Nanobody replacements at the surface of a DUF6881 protein

The starting design was a 125-residue nanobody that sat against its target, a DUF6881 domain-containing protein from the Rhizobium/Agrobacterium group, mainly through its CDR2 and CDR3 loops.

Target sequence: MRYVRVIWKINKPQHPVEILTEIDESNMETRKVHIFPDAHRERADAQKHEADTELSYEPFPSIDQINEDPQFVASNMSKDEFEREWNAS

Starting nanobody: EVQLVESGGGLVQAGGSLRLFCAASGFTFSDYDMAWLRQAPGKRREWVAYIYNDGDTFYADSVRDRFTISRDNAKNTVSLQMNSLKPEDTAIYFCAARRAGPYAIRPGIEGLEHWGQGTQVTVSS

Predicted starting complex, target first:
């Protein structure tokens, strides 16, 4: 498992400002946290999702590919940091 | 069936202007963010301009102040006005779309869900 934080620089109520993704060895999303401008969070995994947030069934792009688009800033994050955000209220 | 069809490409002298159009069908246009991307020979596809479903825009630094993206939700069209064209603007230009909102977002260019077939722009020196 690897964990990626993506900051989306455009701040709009219907778009998350941060996207935190857990990614398996097949490069597929397994858990996701969307953090919105008002700080609320929406989560998704294979069994269920909150609101409209969903897992993609397409391979996750590389950090380098994401960073080619200046709207986004992607970096690796730790498992512990992801778990804190996944369990936050 | 979702379709994005580009038009308006062609040959133009350096310093000239072109206007590209993208006609969209098969989805609720006002629910989508739209983009123009380009691919020069031997290079990777790169983004050029974004227009969000609310009309806000975002441009690559290389085209800022020369290109203007706009949308007409009544006609389901996106356009790209290209001024002060340079030989390095030579590329195939693609229209692309992403559903606005959280849903199954994939970040970056790889997250664009629908693509046109492209229109060639050639800028001669």

All structures here were predicted, and all changes in binding were computed from them rather than measured. Numbering runs sequentially along each chain and follows no antibody scheme.

In CDR3, Pro102 to Arg106 lay along an acidic target loop carrying Asp52, Glu54 and Glu58, while Pro107 rested on a hydrophobic patch. In CDR2, Asp54 and Asp56 formed salt bridges with target Lys12. The framework added Arg44, paired with target Glu68, and Trp47, against target Asp69 and Pro70. Each step was made on the current lead, the best design up to then.

Step 1 combined Asn53Thr and Arg98Leu. Asn53 had hydrogen-bonded to target Gln14, while Arg98 had only grazed target Trp8 and Phe72. Computed binding went down. Neither new residue held a contact, and CDR3 lost hydrogen bonds to target Glu54 and Lys32, suggesting a disturbance beyond the replaced positions.

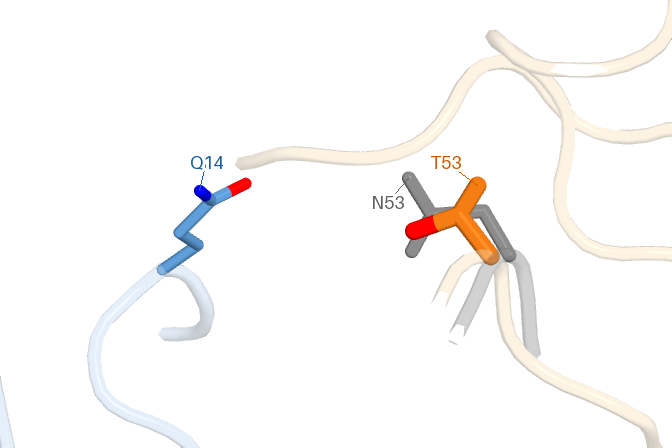
Asn53Thr beside target Gln14, with the old side chain in gray, the new one in orange and the target in blue. The close-ups each come from a single predicted structure, whose polar contacts are dashed; some don't hold up in repeat predictions, and the text doesn't count them.

Step 2 brought Asp33Arg, Asp56Asn and Tyr103Leu. Asp33, in CDR1, had hydrogen-bonded to target His15, Asp56 had paired with Lys12, and Tyr103 had made backbone hydrogen bonds with target Asp52 and Glu54. The calculation strongly disfavored the variant and could not place it reliably. Removing two interacting carboxylates was one possible cause.

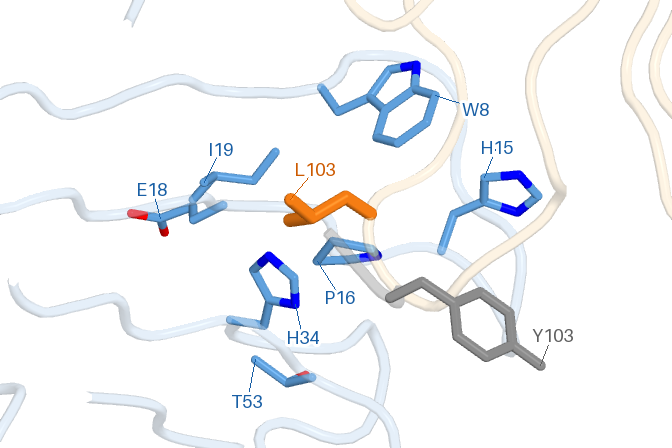
Tyr103Leu laid onto the earlier pose, near target Trp8, His15, Pro16 and His34.

Step 3 paired Arg98Tyr with Arg106Lys. Arg98 had been marginal to the interface, whereas Arg106 had lain against target Ser56 and Glu58 and hydrogen-bonded to the Pro59 backbone. The modelled interface deteriorated. Tyr98 found no lasting partner and Lys106 only brushed Ser56. Lysine kept the charge but may have lacked arginine's reach and hydrogen-bonding geometry.

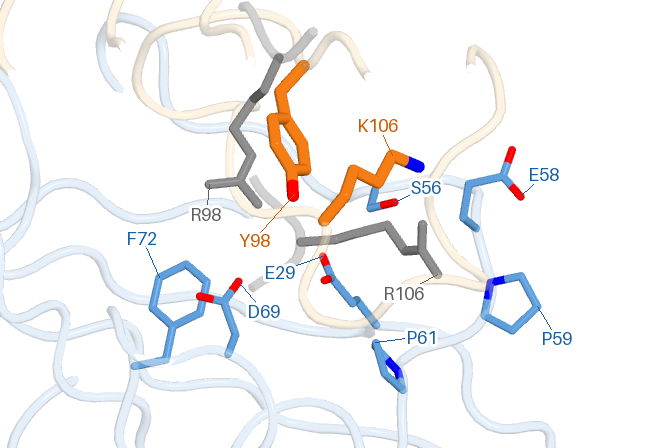
Arg106Lys and Arg98Tyr with target Ser56, Glu58, Pro59 and Phe72.

Step 4 made Asp56Trp, Arg106Lys and Ile109Val. Asp56 had held target Lys12, Arg106 had engaged the loop around Glu58, and Ile109 had skimmed target Asp69. Computed binding fell sharply, with no dependable pose. Disturbing polar contacts in two binder loops at once may have been responsible.

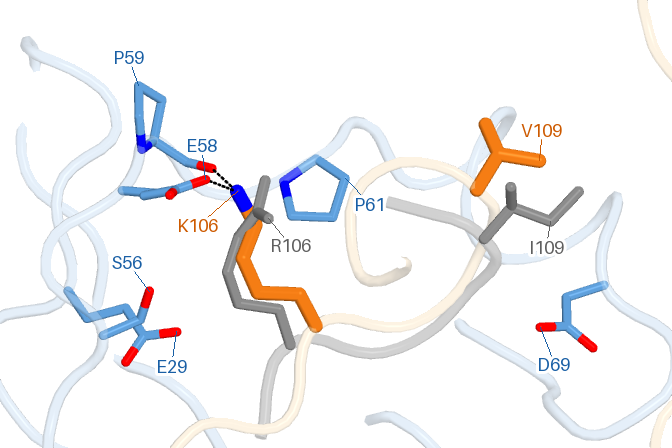
Arg106Lys and Ile109Val with target Ser56, Glu58, Pro61 and Asp69.

Step 5 tried Phe58His, Gly101Ser and Ile105Leu. Phe58 had rested on target Pro70 and Gln71, Gly101 had lain near Gln14 and His15, and Ile105 had touched Trp8, Pro16 and Ile19, with a backbone hydrogen bond to Lys32. The set was strongly disfavored by the calculation, leaving the starting design as the current lead. The pose was too uncertain to show which of these modest-looking replacements mattered.

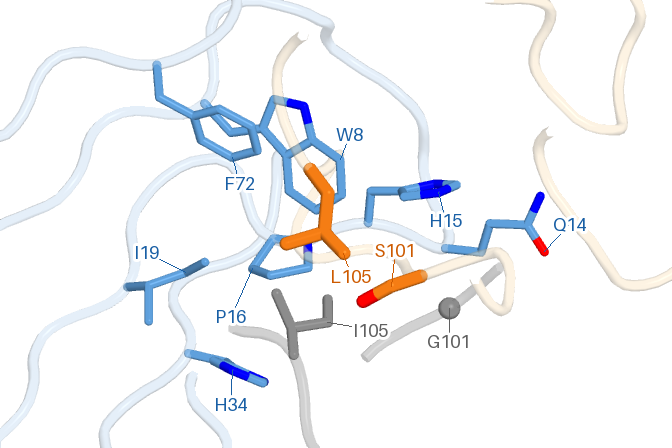
Ile105Leu and Gly101Ser laid onto the earlier pose, near target Trp8, His15, Pro16 and Ile19.

Step 6 joined Tyr103Phe and Pro107Phe. Tyr103 had lain against target Asp52, bonded through its backbone to that loop, and Pro107 had touched target Val6, Phe60, Ile66 and Phe72. The modelled interface improved, and both replacements were carried forward. Phe107 kept those partners and also reached Ile19 and Pro61, while Phe103 stayed on Asp52 without the backbone bonds. Binder Tyr52 gained a hydrogen bond to target Trp8, though binder Asp33 and Asn53 lost theirs. Fuller coverage of the hydrophobic patch was the likeliest benefit, but the two replacements were not separated.

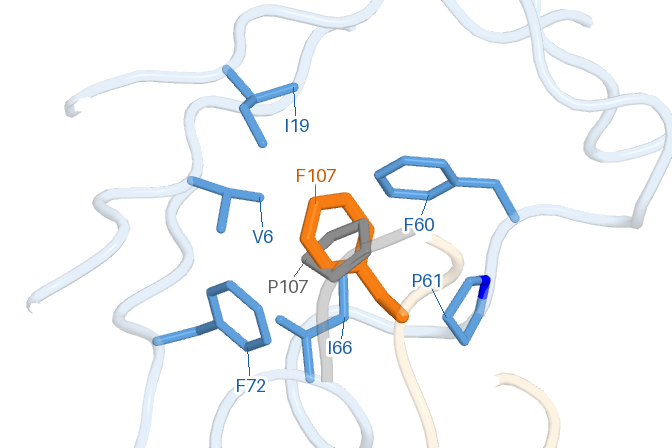
Pro107Phe among target Val6, Ile19, Phe60, Pro61, Ile66 and Phe72.

Step 7 was Pro102Tyr alone. In the current lead, this proline had settled against target Trp8, Gln14 and His15. Computed binding went up, and the variant became the current lead. Tyr102 contacted target Trp8, Pro16, His34, Phe36, Asp52 and Thr53 and hydrogen-bonded to Glu42. A large ring with a polar tip probably suited this partly aromatic, partly acidic site, which proline was too short to span.

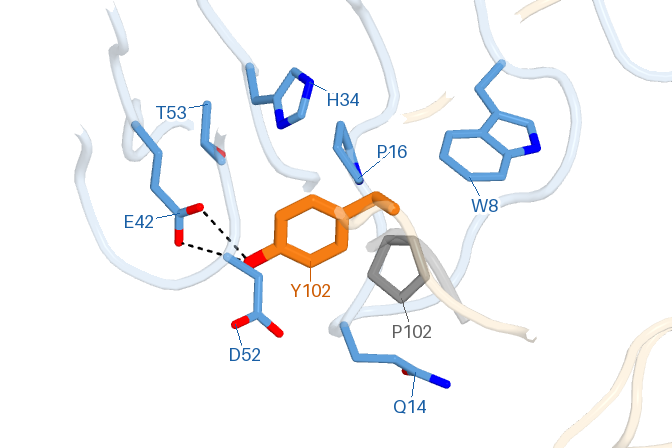
Pro102Tyr with target Trp8, Pro16, His34, Glu42 and Asp52.

Step 8 introduced Asp54Tyr, Ala104His and Phe107Leu. Asp54 had paired with target Lys12, Ala104 had lightly touched the acidic loop, and Phe107 had covered the hydrophobic patch. Computed binding was about unchanged, and the current lead stayed. Tyr54 and His104 gained packing and hydrogen bonds with target His15 and Glu54, respectively, while Leu107 no longer reached Ile19 or Pro61. The new contacts may have offset the lost salt bridge and reduced coverage.

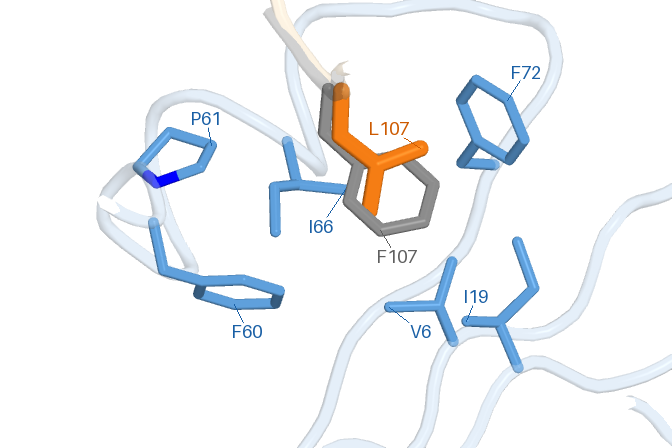
Phe107Leu with target Val6, Ile19, Phe60, Pro61, Ile66 and Phe72.

Step 9 combined Tyr50His, Asp56Glu and Arg98Leu. Tyr50 had leaned on target Gln71, Asp56 had touched Ile10 and paired with Lys12, and Arg98 had grazed Trp8. The modelled interface deteriorated greatly. Yet His50 hydrogen-bonded to target Asp69 and Glu56 kept the salt bridge. Leu98 held no contact, and CDR3 lost packing on target Thr53 and Glu54, but this hardly explained so large a drop.

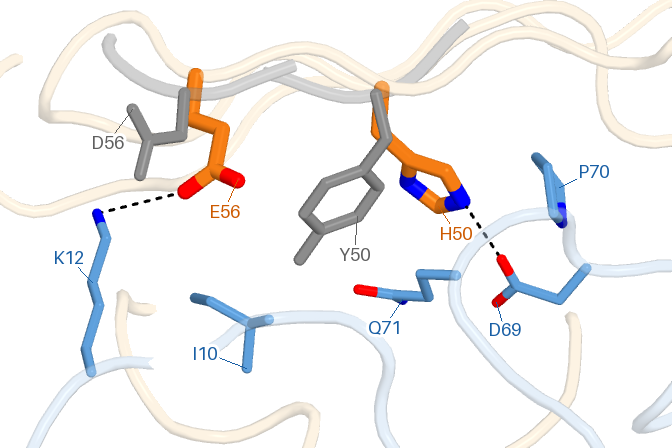
Tyr50His and Asp56Glu with target Ile10, Lys12, Asp69, Pro70 and Gln71.

Step 10 made Tyr52Met, Gly101Gln and Tyr102Arg. Tyr52 had hydrogen-bonded to target Trp8 and Gln71, Gly101 had skimmed Trp8 and His15, and Tyr102 had spanned the site around His34. The calculation was roughly indifferent, and nothing was kept. Met52 touched only target Ile10, Gln101 stayed peripheral, and Arg102 formed a salt bridge with target Asp52. That pairing, with closer contact between neighboring CDR3 residues and the acidic loop, may have compensated for the missing rings.

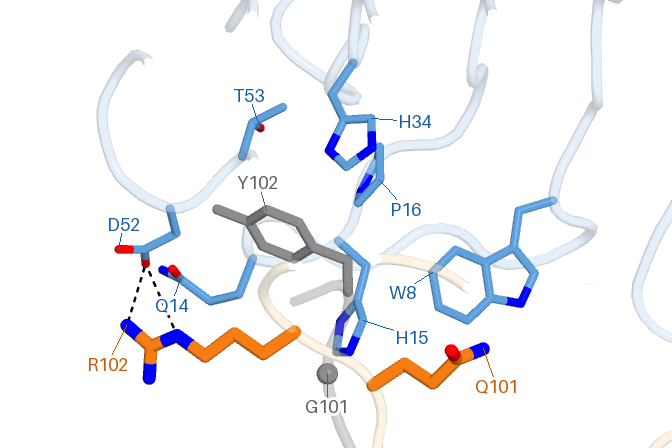
Tyr102Arg and Gly101Gln with target Trp8, His15, His34 and Asp52.

Step 11 was Phe107Tyr alone, at the ring covering the target's hydrophobic patch. Computed binding went down. Tyrosine touched the same target residues, although binder Phe103 lost its contact with Glu54. The likely cost was placing a hydroxyl among nonpolar side chains without a hydrogen-bond partner.

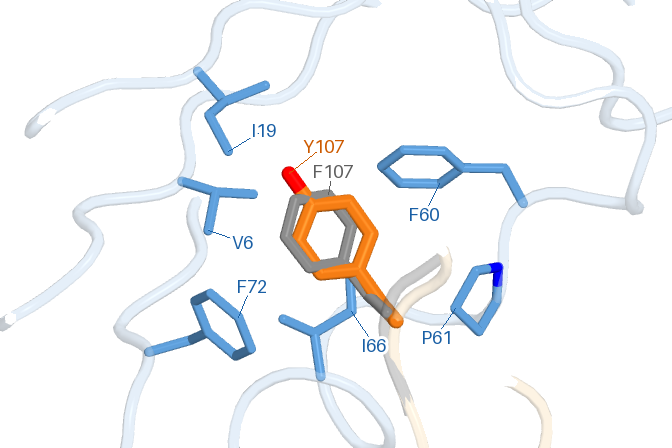
Phe107Tyr among target Val6, Ile19, Phe60, Pro61, Ile66 and Phe72.

Step 12 paired Asp56Trp with Ala104His. Asp56 had contacted target Ile10 and Lys12, and Ala104 had sat loosely by the acidic loop. The pair was disfavored by the calculation. Trp56 kept the packing but could not form the salt bridge, while His104 again hydrogen-bonded to target Glu54. Since His104 had appeared in the neutral step 8, the lost charge was the more plausible cause.

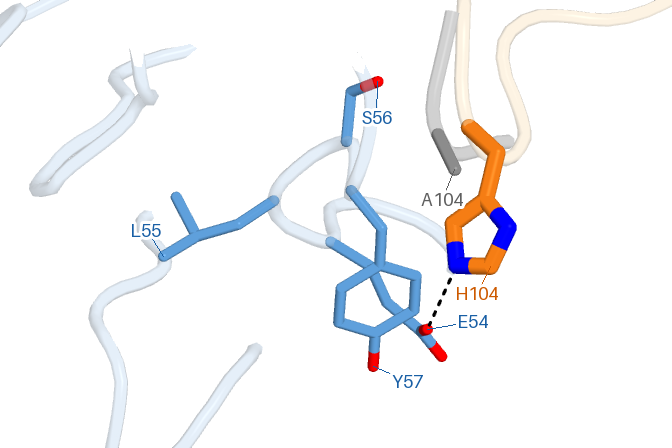
Ala104His beside target Glu54, Leu55, Ser56 and Tyr57.

Step 13 tried Tyr102Pro with Phe107Leu. The tyrosine had reached from target Trp8 to Glu42, and the phenylalanine had covered the patch around Phe60. Computed binding dropped steeply. Pro102 touched only target Gln14 and His15, and Leu107 lost Ile19. In light of step 7, removing the tyrosine probably accounted for much of the decline.

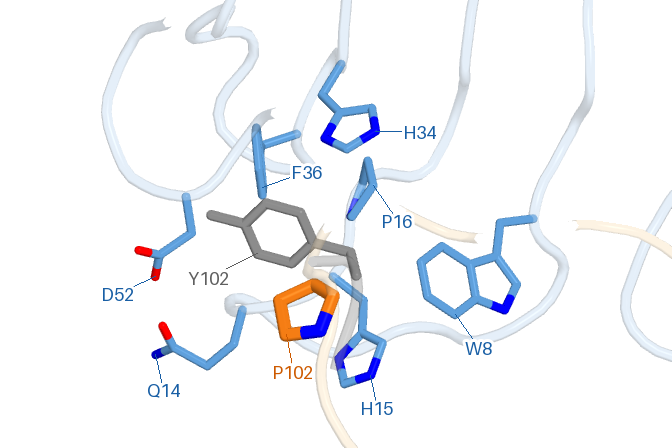
Tyr102Pro with target Trp8, Gln14, His15, His34 and Phe36.

Step 14 combined Gly101Leu with Tyr102Pro and Phe107Leu, replacing the same two rings and a glycine that had grazed target Trp8 and His15. The modelled interface deteriorated against the current lead, though less than in step 13. Pro102 held no contact and Leu107 missed target Ile19 and Pro61. However, Leu101 lay on target Gln14 and His15, and binder Ile105 gained Pro16, Ile19 and His34, which may have recovered part of the loss.

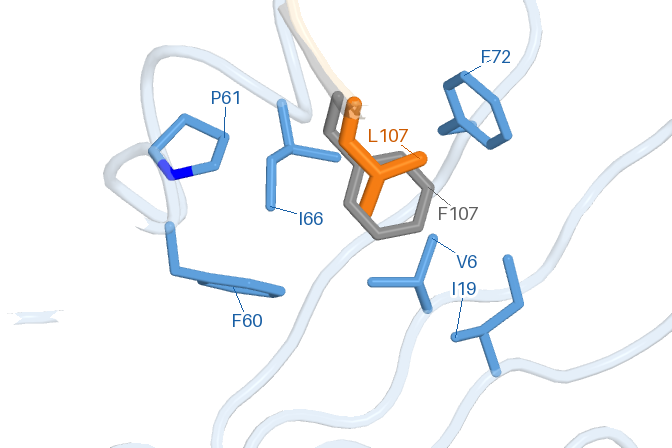
Phe107Leu against target Val6, Ile19, Phe60, Pro61, Ile66 and Phe72.

Step 15 brought Tyr52Lys, Asp56Ser and Tyr102Pro. Tyr52 and Asp56 had both contacted target Ile10 and Lys12, and Tyr102 had occupied the site around His34. The calculation strongly disfavored the variant and gave no trustworthy pose. Besides removing Tyr102, it added a positive charge and withdrew a negative one near Lys12, which may have caused repulsion.

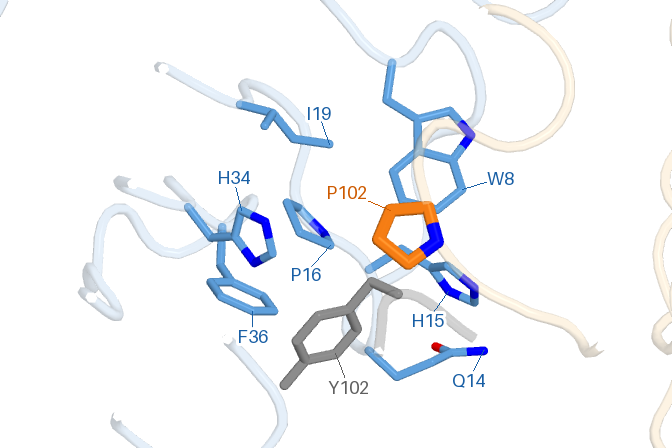
Tyr102Pro laid onto the earlier pose, near target Trp8, Pro16, His34 and Phe36.

Step 16 introduced Tyr52Asn, Phe103Arg and Glu110Arg. Tyr52 had hydrogen-bonded to target Trp8 and Gln71, Phe103 had rested on target Glu54, and Glu110 had no lasting partner in the current lead. The set was favored by the calculation, and all three were carried forward. Arg103 formed salt bridges with target Asp52 and Glu54, whereas Asn52 only brushed Ile10 and Lys12 and Arg110 stayed free. The bridges were the likeliest source of the gain, although Arg103 was not tested alone and the charge reversal at 110 might also have suited this acidic target.

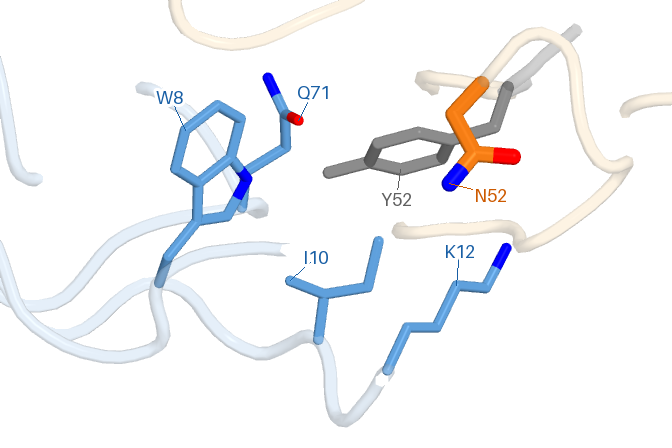
Tyr52Asn with target Trp8, Ile10, Lys12 and Gln71.

Step 17 made Tyr102Pro and Phe107Val, at rings that still occupied the target sites around His34 and Phe60. Computed binding went far down, and the variant could not be placed with confidence. Arg103 apparently could not make up for shrinking both side chains.

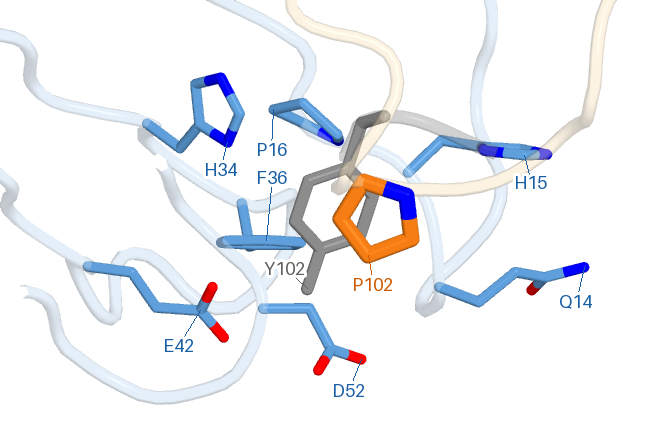
Tyr102Pro with target Pro16, His34, Phe36, Glu42 and Asp52.

Step 18 was Ala104Asp alone. The alanine had lightly touched target Asp52, Glu54, Leu55 and Ser56. The modelled interface deteriorated. Asp104 gained no firm contact, and its carboxylate was probably repelled by the acidic loop.

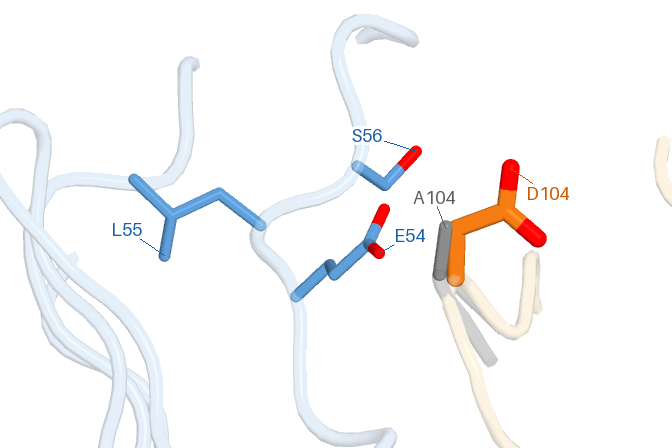
Ala104Asp beside target Glu54, Leu55 and Ser56.

The best design overall came from step 16 and differed from the start by Tyr52Asn, Pro102Tyr, Tyr103Arg, Pro107Phe and Glu110Arg. Its interface was confidently predicted, and its computed binding was far above that of the starting nanobody.

Final nanobody: EVQLVESGGGLVQAGGSLRLFCAASGFTFSDYDMAWLRQAPGKRREWVAYINNDGDTFYADSVRDRFTISRDNAKNTVSLQMNSLKPEDTAIYFCAARRAGYRAIRFGIRGLEHWGQGTQVTVSS

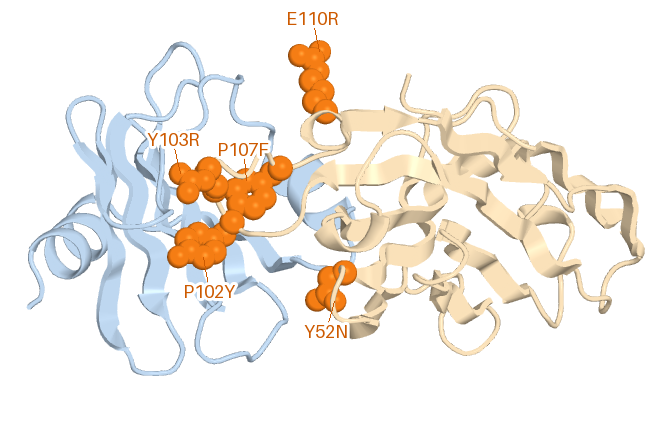
The final complex, with the target in pale blue, the binder in pale orange and side chains that differ from the start as orange spheres.

For this target, the predictions favored an interface carried by CDR3. Binder position 107 did best with a large nonpolar side chain on the patch around target Phe60, Ile66 and Phe72: phenylalanine covered it, leucine was tolerated in one combination, and tyrosine was disfavored. Position 102 preferred tyrosine to proline, with arginine a possible alternative. Along the target's acidic loop, the favored design had arginines at 103 and 106, facing Asp52, Glu54 and Glu58. Support came from binder Ile105 on target Trp8 and Phe72, binder Asp54 and Asp56 on Lys12, and binder Arg44, Trp47, Tyr50 and Phe58 along the stretch from Glu68 to Gln71.

The predictions argued against an acid at binder position 104 and against shrinking 102 and 107 together. Every variant that replaced binder Asp56, Arg98 or Arg106 was also disfavored, although none of these was changed alone, so the case for keeping them remained tentative.